Side-chain swaps in a minibinder for a Paenibacillus HTH luxR-type domain-containing protein

The target was an HTH luxR-type domain-containing protein from Paenibacillus.

Target sequence: MSLVTPIICWIRLNVIRNAMISSQSMGAGISEIHFTKRELELLVLIMEGSSNEEIAQMLMISIGTVKRYIHNIFKS

Starting binder sequence: SPRKKRIRKMKKQFEKKIKKILKNYPELFDSAVEVLDAAEEAADDPSLAAKVIKKGQEFGKKLKEKGVPNAENISILVTAMAKLIENMAFN

Structure prediction before any mutation:
């Protein structure tokens, strides 16, 4: 388990998350699709190919909680 | 196979979500489904991963051309759905 991979992902997550939050607040305050900060973090990690285990480790939550977020974002 | 059944169930649930999101732009639904179809193929054959990227880019372009509200967030969501499908086969 490389220390560099989690640190680089965390930096990229913060940059992308801040850009996405700013975009959502400006144009989509009443739109049908908004993501919370935690949801944006999850989406970035998914798009980078992270496994559920890796996501759980990086966000410091259980694998069950990761699966719940996935269900809420993608299947509800 | 059980894994293939699981992927199909996952894809059907994602399509249901996409249909809801694109209710005002039904002409774009097939393009979004094409991204998920490509991801399902890539789950069985990783050499097809480039096709997933191509289909995702085509869908994103159509969203922008049609002026769909929240095009970036919709594109992100469908791309993440595709990645979840691909990873199911290798995790």
């Amino acid at each position: 388990m490389s220390l560099v991979t989690p640190i680089i992902c965390w930096i990229r997550l913060n940059v992308i998350r801040n850009a996405m939050i700013s975009s959502q607040s400006m144009g989509a305050g009443i739109s049908e699709i908004h993501f919370t900060k935690r949801e944006l973090e999850l989406l970035v990690l998914i798009m980078e190919g992270s496994s559920n285990e890796e996501i759980a480790q990086m966000l410091m939550i259980s694998i069950g909680t990761v699966k719940r977020y996935i269900h809420n974002i993608f299947k509800s | 196979s059980p894994r293939k059944k699981r992927i199909r169930k996952m894809k059907k649930q994602f399509e249901k979500k996409i249909k809801k999101i694109l209710k005002n732009y039904p002409e774009l639904f097939d393009s979004a489904v094409e991204v998920l179809d490509a991801a399902e193929e890539a789950a069985d054959d990783p050499s097809l991963a480039a096709k997933v990227i191509k289909k995702g880019q085509e869908f994103g372009k159509k969203l922008k051309e049609k002026g769909v509200p929240n095009a970036e967030n919709i594109s992100i969501l469908v791309t993440a759905m595709a990645k979840l499908i691909e990873n199911m086969a290798f995790n």

Every structure and outcome here was computed, so each verdict reflects a prediction and not an experiment.

Step 1. Ala80Glu put a negative charge in the binder's fourth helix. Alanine's contacts were unknown, because the starting design, which served as the reference, could not be placed reliably on the target. Predicted binding was reduced. The variant had no dependable pose either, leaving the cause open.

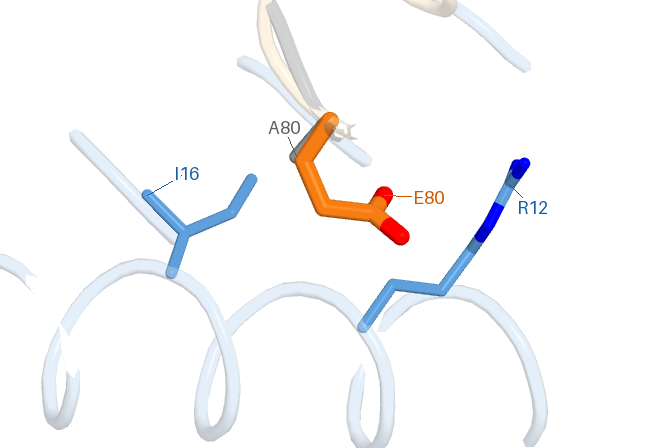
Ala80Glu near the target's Arg12 and Ile16, designs superimposed, with the old side chain gray, the new one orange and target residues blue. These views use one predicted model apiece and draw its polar contacts as dashes; the description keeps to bonds found in a majority of the models.

Step 2. Leu77Val shortened another fourth-helix residue whose partners were unknown. The variant underperformed in silico. Its placement stayed uncertain, though valine's shorter reach and weaker helix preference might both have mattered.

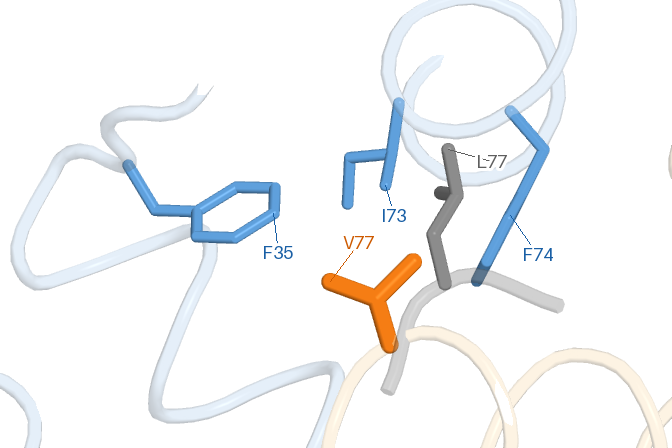
Leu77Val with the target's Phe35, Ile73 and Phe74.

Step 3. Ile76Thr made the neighboring binder residue, also without known contacts, smaller and more polar. The result was a predicted loss. No reliable complex emerged, so a need for nonpolar surface here was only a guess.

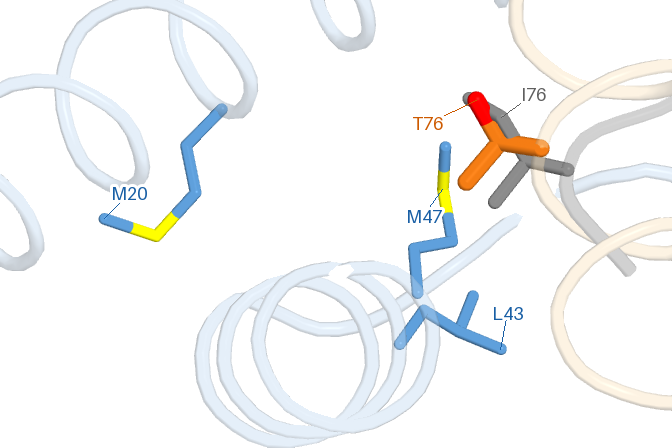
Ile76Thr with the target's Met20, Leu43 and Met47.

Step 4. Met81Leu exchanged a flexible fourth-helix side chain, its partners undetermined, for a branched one of similar size. By the model, this design was less likely to bind. It offered no trustworthy contacts to explain why.

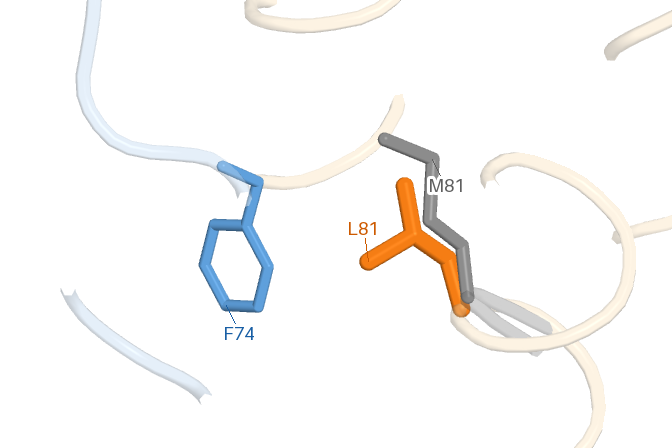
Met81Leu with the target's Phe74.

Step 5. Ile74Leu moved the branch point of another unplaced side chain in the same binder helix. Predicted binding was essentially unchanged, and the pose remained unresolved. The two isomers seemed interchangeable in this background.

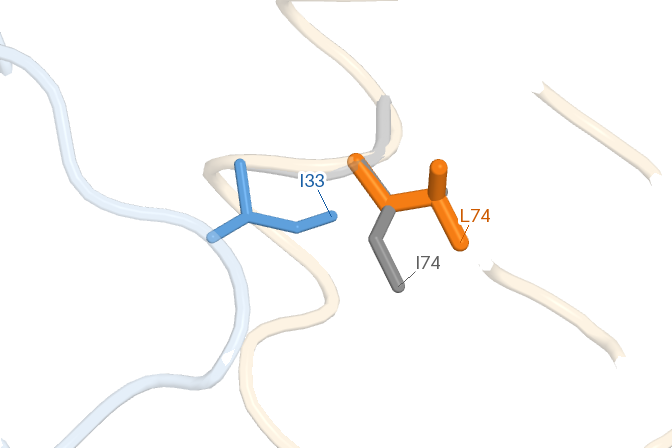
Ile74Leu near the target's Ile33, designs superimposed.

Step 6. Met81Ile returned to the binder's methionine, still without assigned contacts, and introduced a branch next to the backbone. It underperformed the reference in silico and gave no reliable pose. Neither bulky, branched replacement had suited this position.

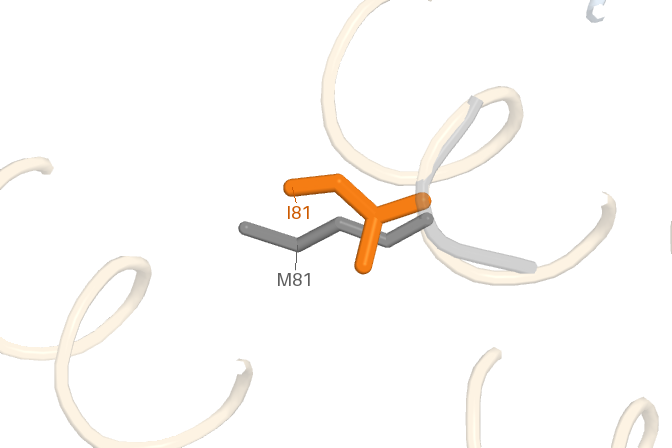
Close-up of Met81Ile, with no target residue near enough to draw.

Step 7. Phe14Tyr added a hydroxyl to a ring in the binder's first helix that had no established partner. Predicted binding improved, and the variant became the reference. The complex now had a credible pose, with Tyr14 against the target's Phe74. Aromatic rings pack well together, but phenylalanine had one too, so this contact did not explain the hydroxyl's benefit.

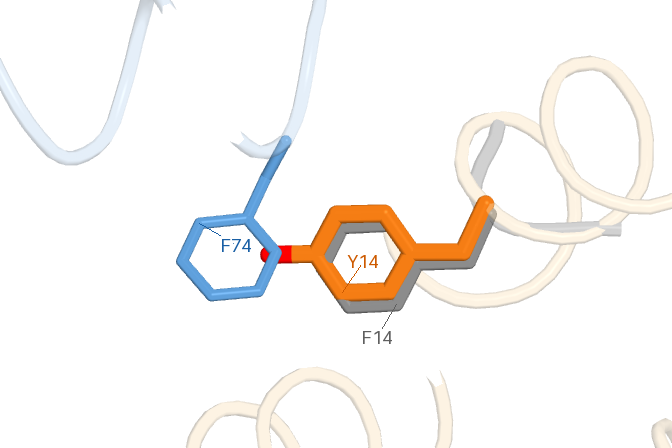
Phe14Tyr with the target's Phe74, designs superimposed.

Step 8. Asn70Gly and Glu72Ser came together. The binder's loop residue Asn70 had rested on the target's Ile33 and hydrogen-bonded to its backbone, while Glu72, in the fourth helix, had touched the target's Asn14. Predicted binding held about level, and the reference stayed. The binder shifted, with Gly70 grazing the target's Ser31 and Ser72 finding no consistent partner. The new placement may have offset the lost contacts.

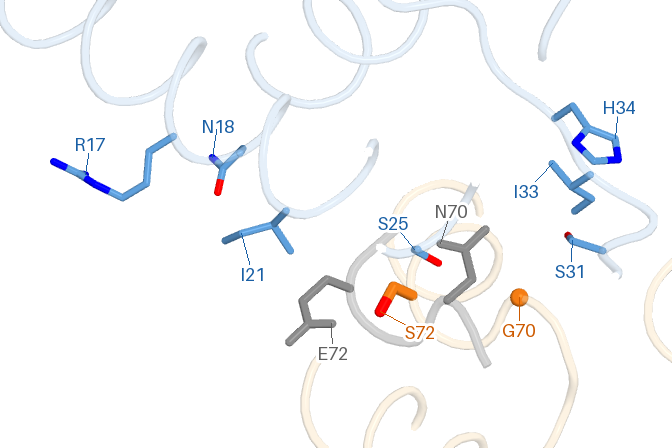
Asn70Gly and Glu72Ser with target residues including Asn18, Ser31 and Ile33.

Step 9. Asn73Tyr enlarged a fourth-helix residue that had lain against the target's Phe35 and hydrogen-bonded to its Asn18 and the backbone of its Ile33. The predicted loss was large. The binder no longer had a dependable pose. A bulky ring probably could not fit where the compact amide had, or reproduce its hydrogen bonds.

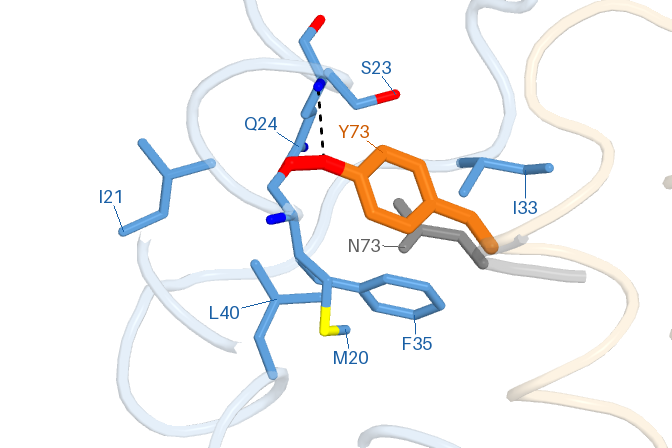
Asn73Tyr with target residues including Ile21, Ile33 and Phe35.

Step 10. Met81Ala cut back a binder side chain that had leaned on the target's Phe74. This design far outperformed the reference in silico and replaced it. Ala81 still met Phe74, but the pose moved. The binder's Lys16, Pro69 and Glu72 reached the target's Ser76, Met26 and Asn18, respectively, while its Gln13 and Ala80 eased away from the target's Lys75 and Phe74. Less bulk probably let the helix seat better, which would also fit the failure of leucine and isoleucine to help.

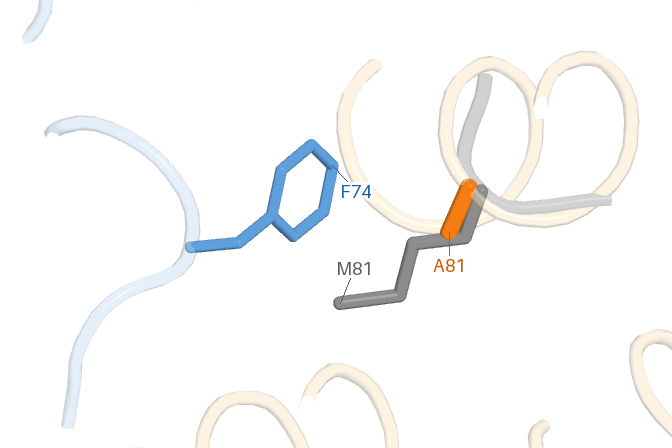
Met81Ala with the target's Phe74.

Step 11. Lys83Val shortened and neutralized a fourth-helix side chain that had lain across the target's Ile46 and Met47. Predicted binding fell sharply. Valine kept both partners, and the target's Ile33 merely traded contact with the binder's Asn73 for Leu77, so the contacts explained little. Lysine's reach, charge or better helix preference may have counted.

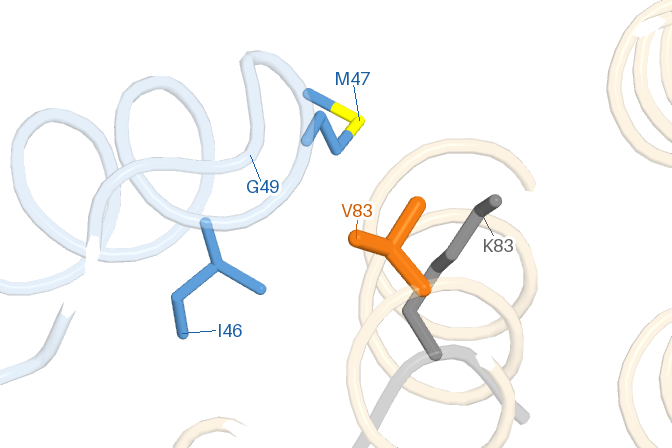
Lys83Val with the target's Ile46, Met47 and Gly49.

Step 12. Tyr25Leu was paired with Thr79Ile. The binder's loop residue Tyr25 had made no lasting target contact, and Thr79, in the fourth helix, had touched the target's Met47. The pair brought a predicted gain and was carried forward in the new reference. Leu25 stayed clear of the target, and Ile79 met Met47. The binder's Glu72 gained contact with the target's Asn14 and a hydrogen bond to its Asn18, and the binder's Ile76 reached the target's Phe35, although Pro69 left the target's Met26. Isoleucine plausibly suited the nonpolar methionine better, but neither swap was tried alone.

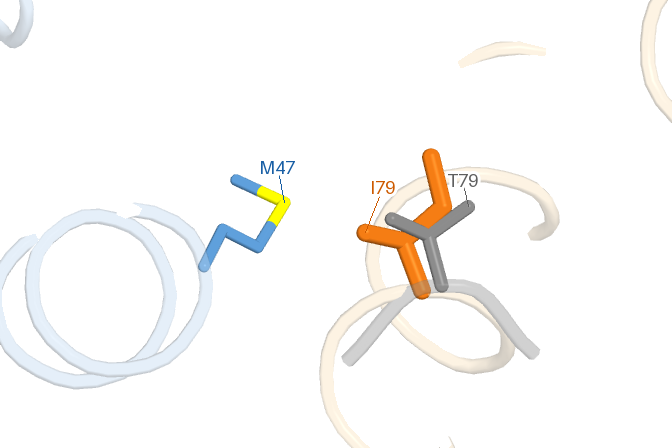
Thr79Ile with the target's Met47.

Step 13. Leu77Met lengthened a binder residue that had nestled against the target's Phe35 and Phe74. The model made the variant less likely to bind. Met77 kept both rings and added the target's Ile33, and the binder's Asn73 reached the target's Ala19. However, the binder's Glu72 and Ile76 lost the target's Asn14 and Phe35, respectively. Since valine had also done worse, leucine's particular shape seemed to matter.

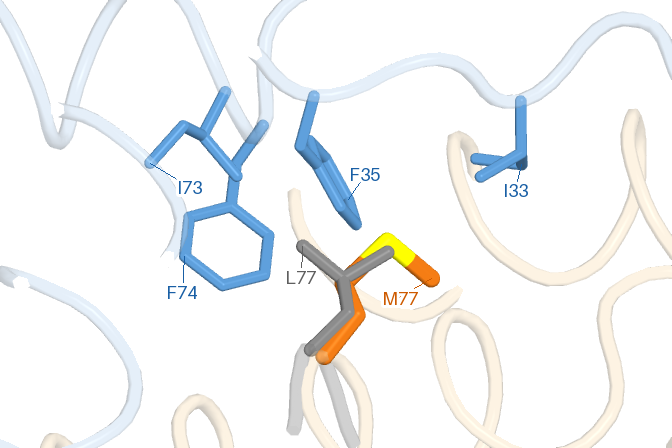
Leu77Met with the target's Ile33, Phe35, Ile73 and Phe74.

Step 14. Leu77Gln and Phe90Arg made two fourth-helix residues polar. Leu77 had sat against the target's Phe35 and Phe74, whereas Phe90 had only brushed its Ser51. Predicted binding was greatly reduced, and no reliable pose survived. An amide beside two nonpolar rings was the likelier cause, though the arginine could have contributed.

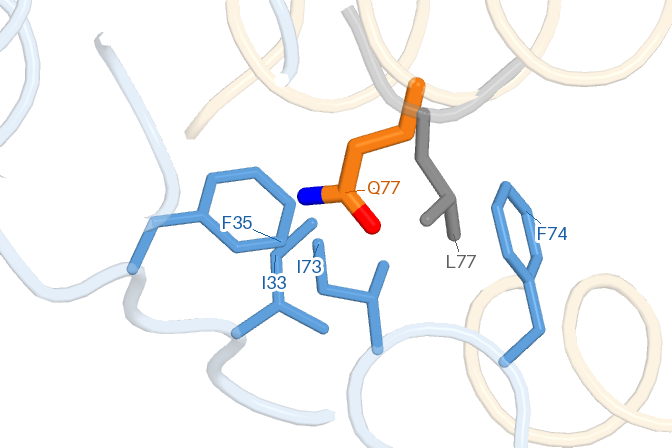
Leu77Gln with the target's Ile33, Phe35, Ile73 and Phe74, designs superimposed.

Step 15. Asn70Tyr put a ring in the binder's loop, where asparagine had touched the target's Ile33 and bonded to its backbone. The variant underperformed in silico. Tyr70 contacted the target's Met26, Ser31 and Ile33 but made no hydrogen bond. Glycine had given up that bond without a net penalty in step 8, albeit alongside another swap, so tyrosine's bulk may have been part of the problem.

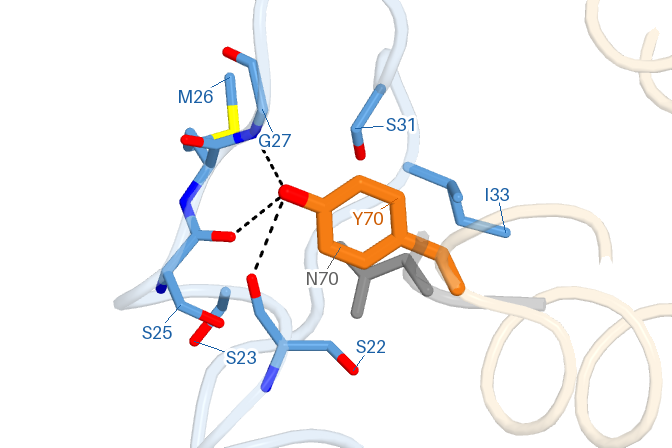
Asn70Tyr with target residues including Met26, Ser31 and Ile33.

Step 16. Asn70Lys and Asn91Lys replaced two binder loop residues that had touched the target's Ile33 and Asn52, respectively, each hydrogen-bonding to its partner's backbone. A predicted loss followed. Lys70 lay against the target's Ile30 and Ile33, Lys91 had no stable partner, and both bonds disappeared. The binder's Glu72 also lost its bond to the target's Asn18 while reaching its Trp10. Long lysines were probably poor substitutes for short amides, but the swaps' effects could not be separated.

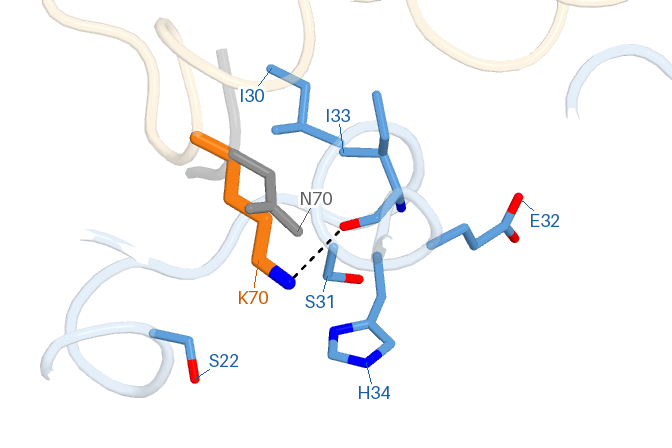
Asn70Lys with target residues including Ile30, Ser31 and Ile33.

Step 17. Ala80Gly removed a fourth-helix methyl group that had lightly touched the target's Leu43, Ile46, Met47 and Phe74. By the model, binding became much less likely. Gly80 still skimmed all but Leu43. Glycine may have loosened the helix and left a gap in a nonpolar patch, a setting that would also disfavor the glutamate of step 1.

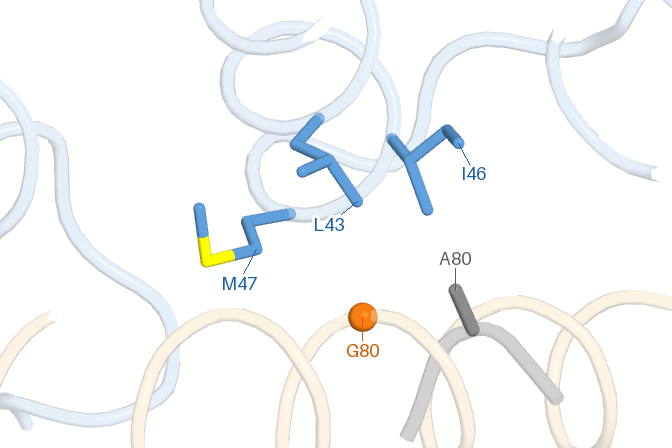
Ala80Gly with the target's Leu43, Ile46 and Met47.

Step 18. Leu77Lys introduced a positive charge where the binder's leucine had met the target's Phe35 and Phe74. The variant badly underperformed in silico. Lys77 touched both rings and the target's Ile73, and hydrogen-bonded to the backbone of the target's Ile73 and Ser76. The pose shifted, bringing new contacts with the target's Trp10 and Glu32. Meanwhile the binder's Lys17 and Asn70 lost their bonds to the target's backbone, and its Ile21 left the target's Ile33. Accommodating a long, charged group in this nonpolar site probably cost more than the new bonds returned.

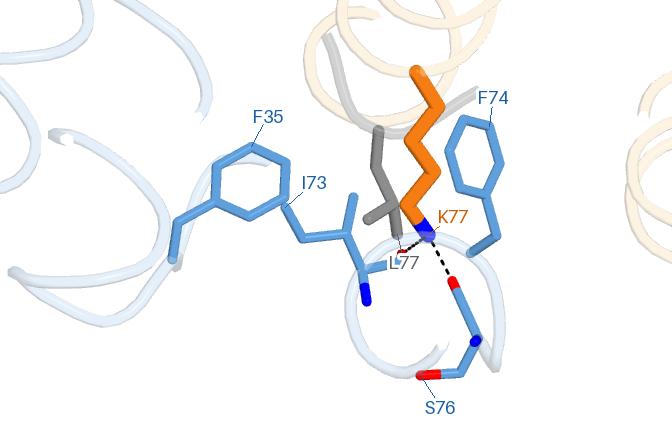
Leu77Lys with the target's Phe35, Ile73, Phe74 and Ser76.

Step 19. Gln13Arg changed a first-helix residue that had grazed the target's His71, Phe74 and Lys75. Predicted binding was about the same, so the reference was kept. Arg13 made only faint contact with His71 and Phe74, suggesting a peripheral position with room for either polar side chain.

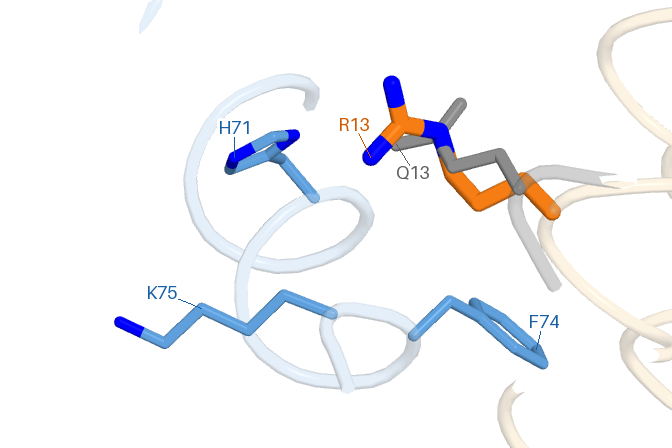
Gln13Arg with the target's His71, Phe74 and Lys75.

The best design overall came from step 12 and carried Phe14Tyr, Tyr25Leu, Thr79Ile and Met81Ala. It far outperformed the starting design in silico, and its interface was predicted with confidence.

Final binder sequence: SPRKKRIRKMKKQYEKKIKKILKNLPELFDSAVEVLDAAEEAADDPSLAAKVIKKGQEFGKKLKEKGVPNAENISILVIAAAKLIENMAFN

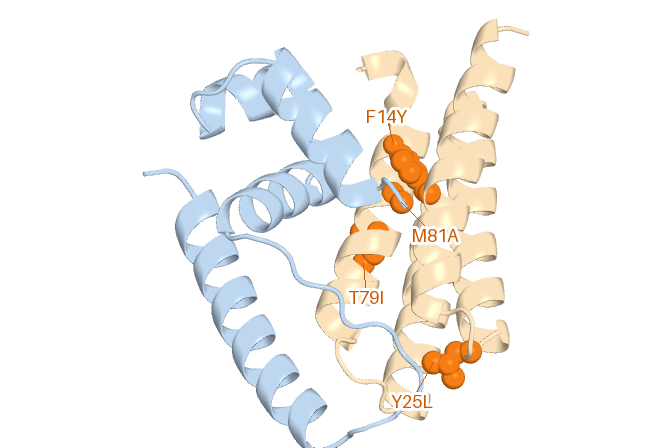
The final complex, with the target pale blue, the binder pale orange and side chains that differ from the start as orange spheres.

The predictions favored a binder whose fourth helix fitted closely against the target's nonpolar Phe35, Leu43, Ile46, Met47 and Phe74. On the binder, that meant isoleucine at 76, leucine at 77 and small alanines at 80 and 81. Lys83 was preferred to valine over the target's Ile46 and Met47. The binder's Ile79, gained as part of a pair, and its untested Leu84 covered more of this patch, while Tyr14 in the first helix met the target's Phe74.

Around that core, the model favored compact asparagines at binder positions 70 and 73, beside the target's Ile33. The binder's Lys17, Asn70 and Asn91 hydrogen-bonded to the target's backbone and its Glu72 to the target's Asn18, though no single bond was shown to be essential. The predictions argued against large side chains at binder positions 70, 73 and 81, charge at 77 or 80, threonine at 76 and glycine at 80. Extra contacts from a swapped residue did not ensure a predicted gain when its shape or polarity fitted the site poorly.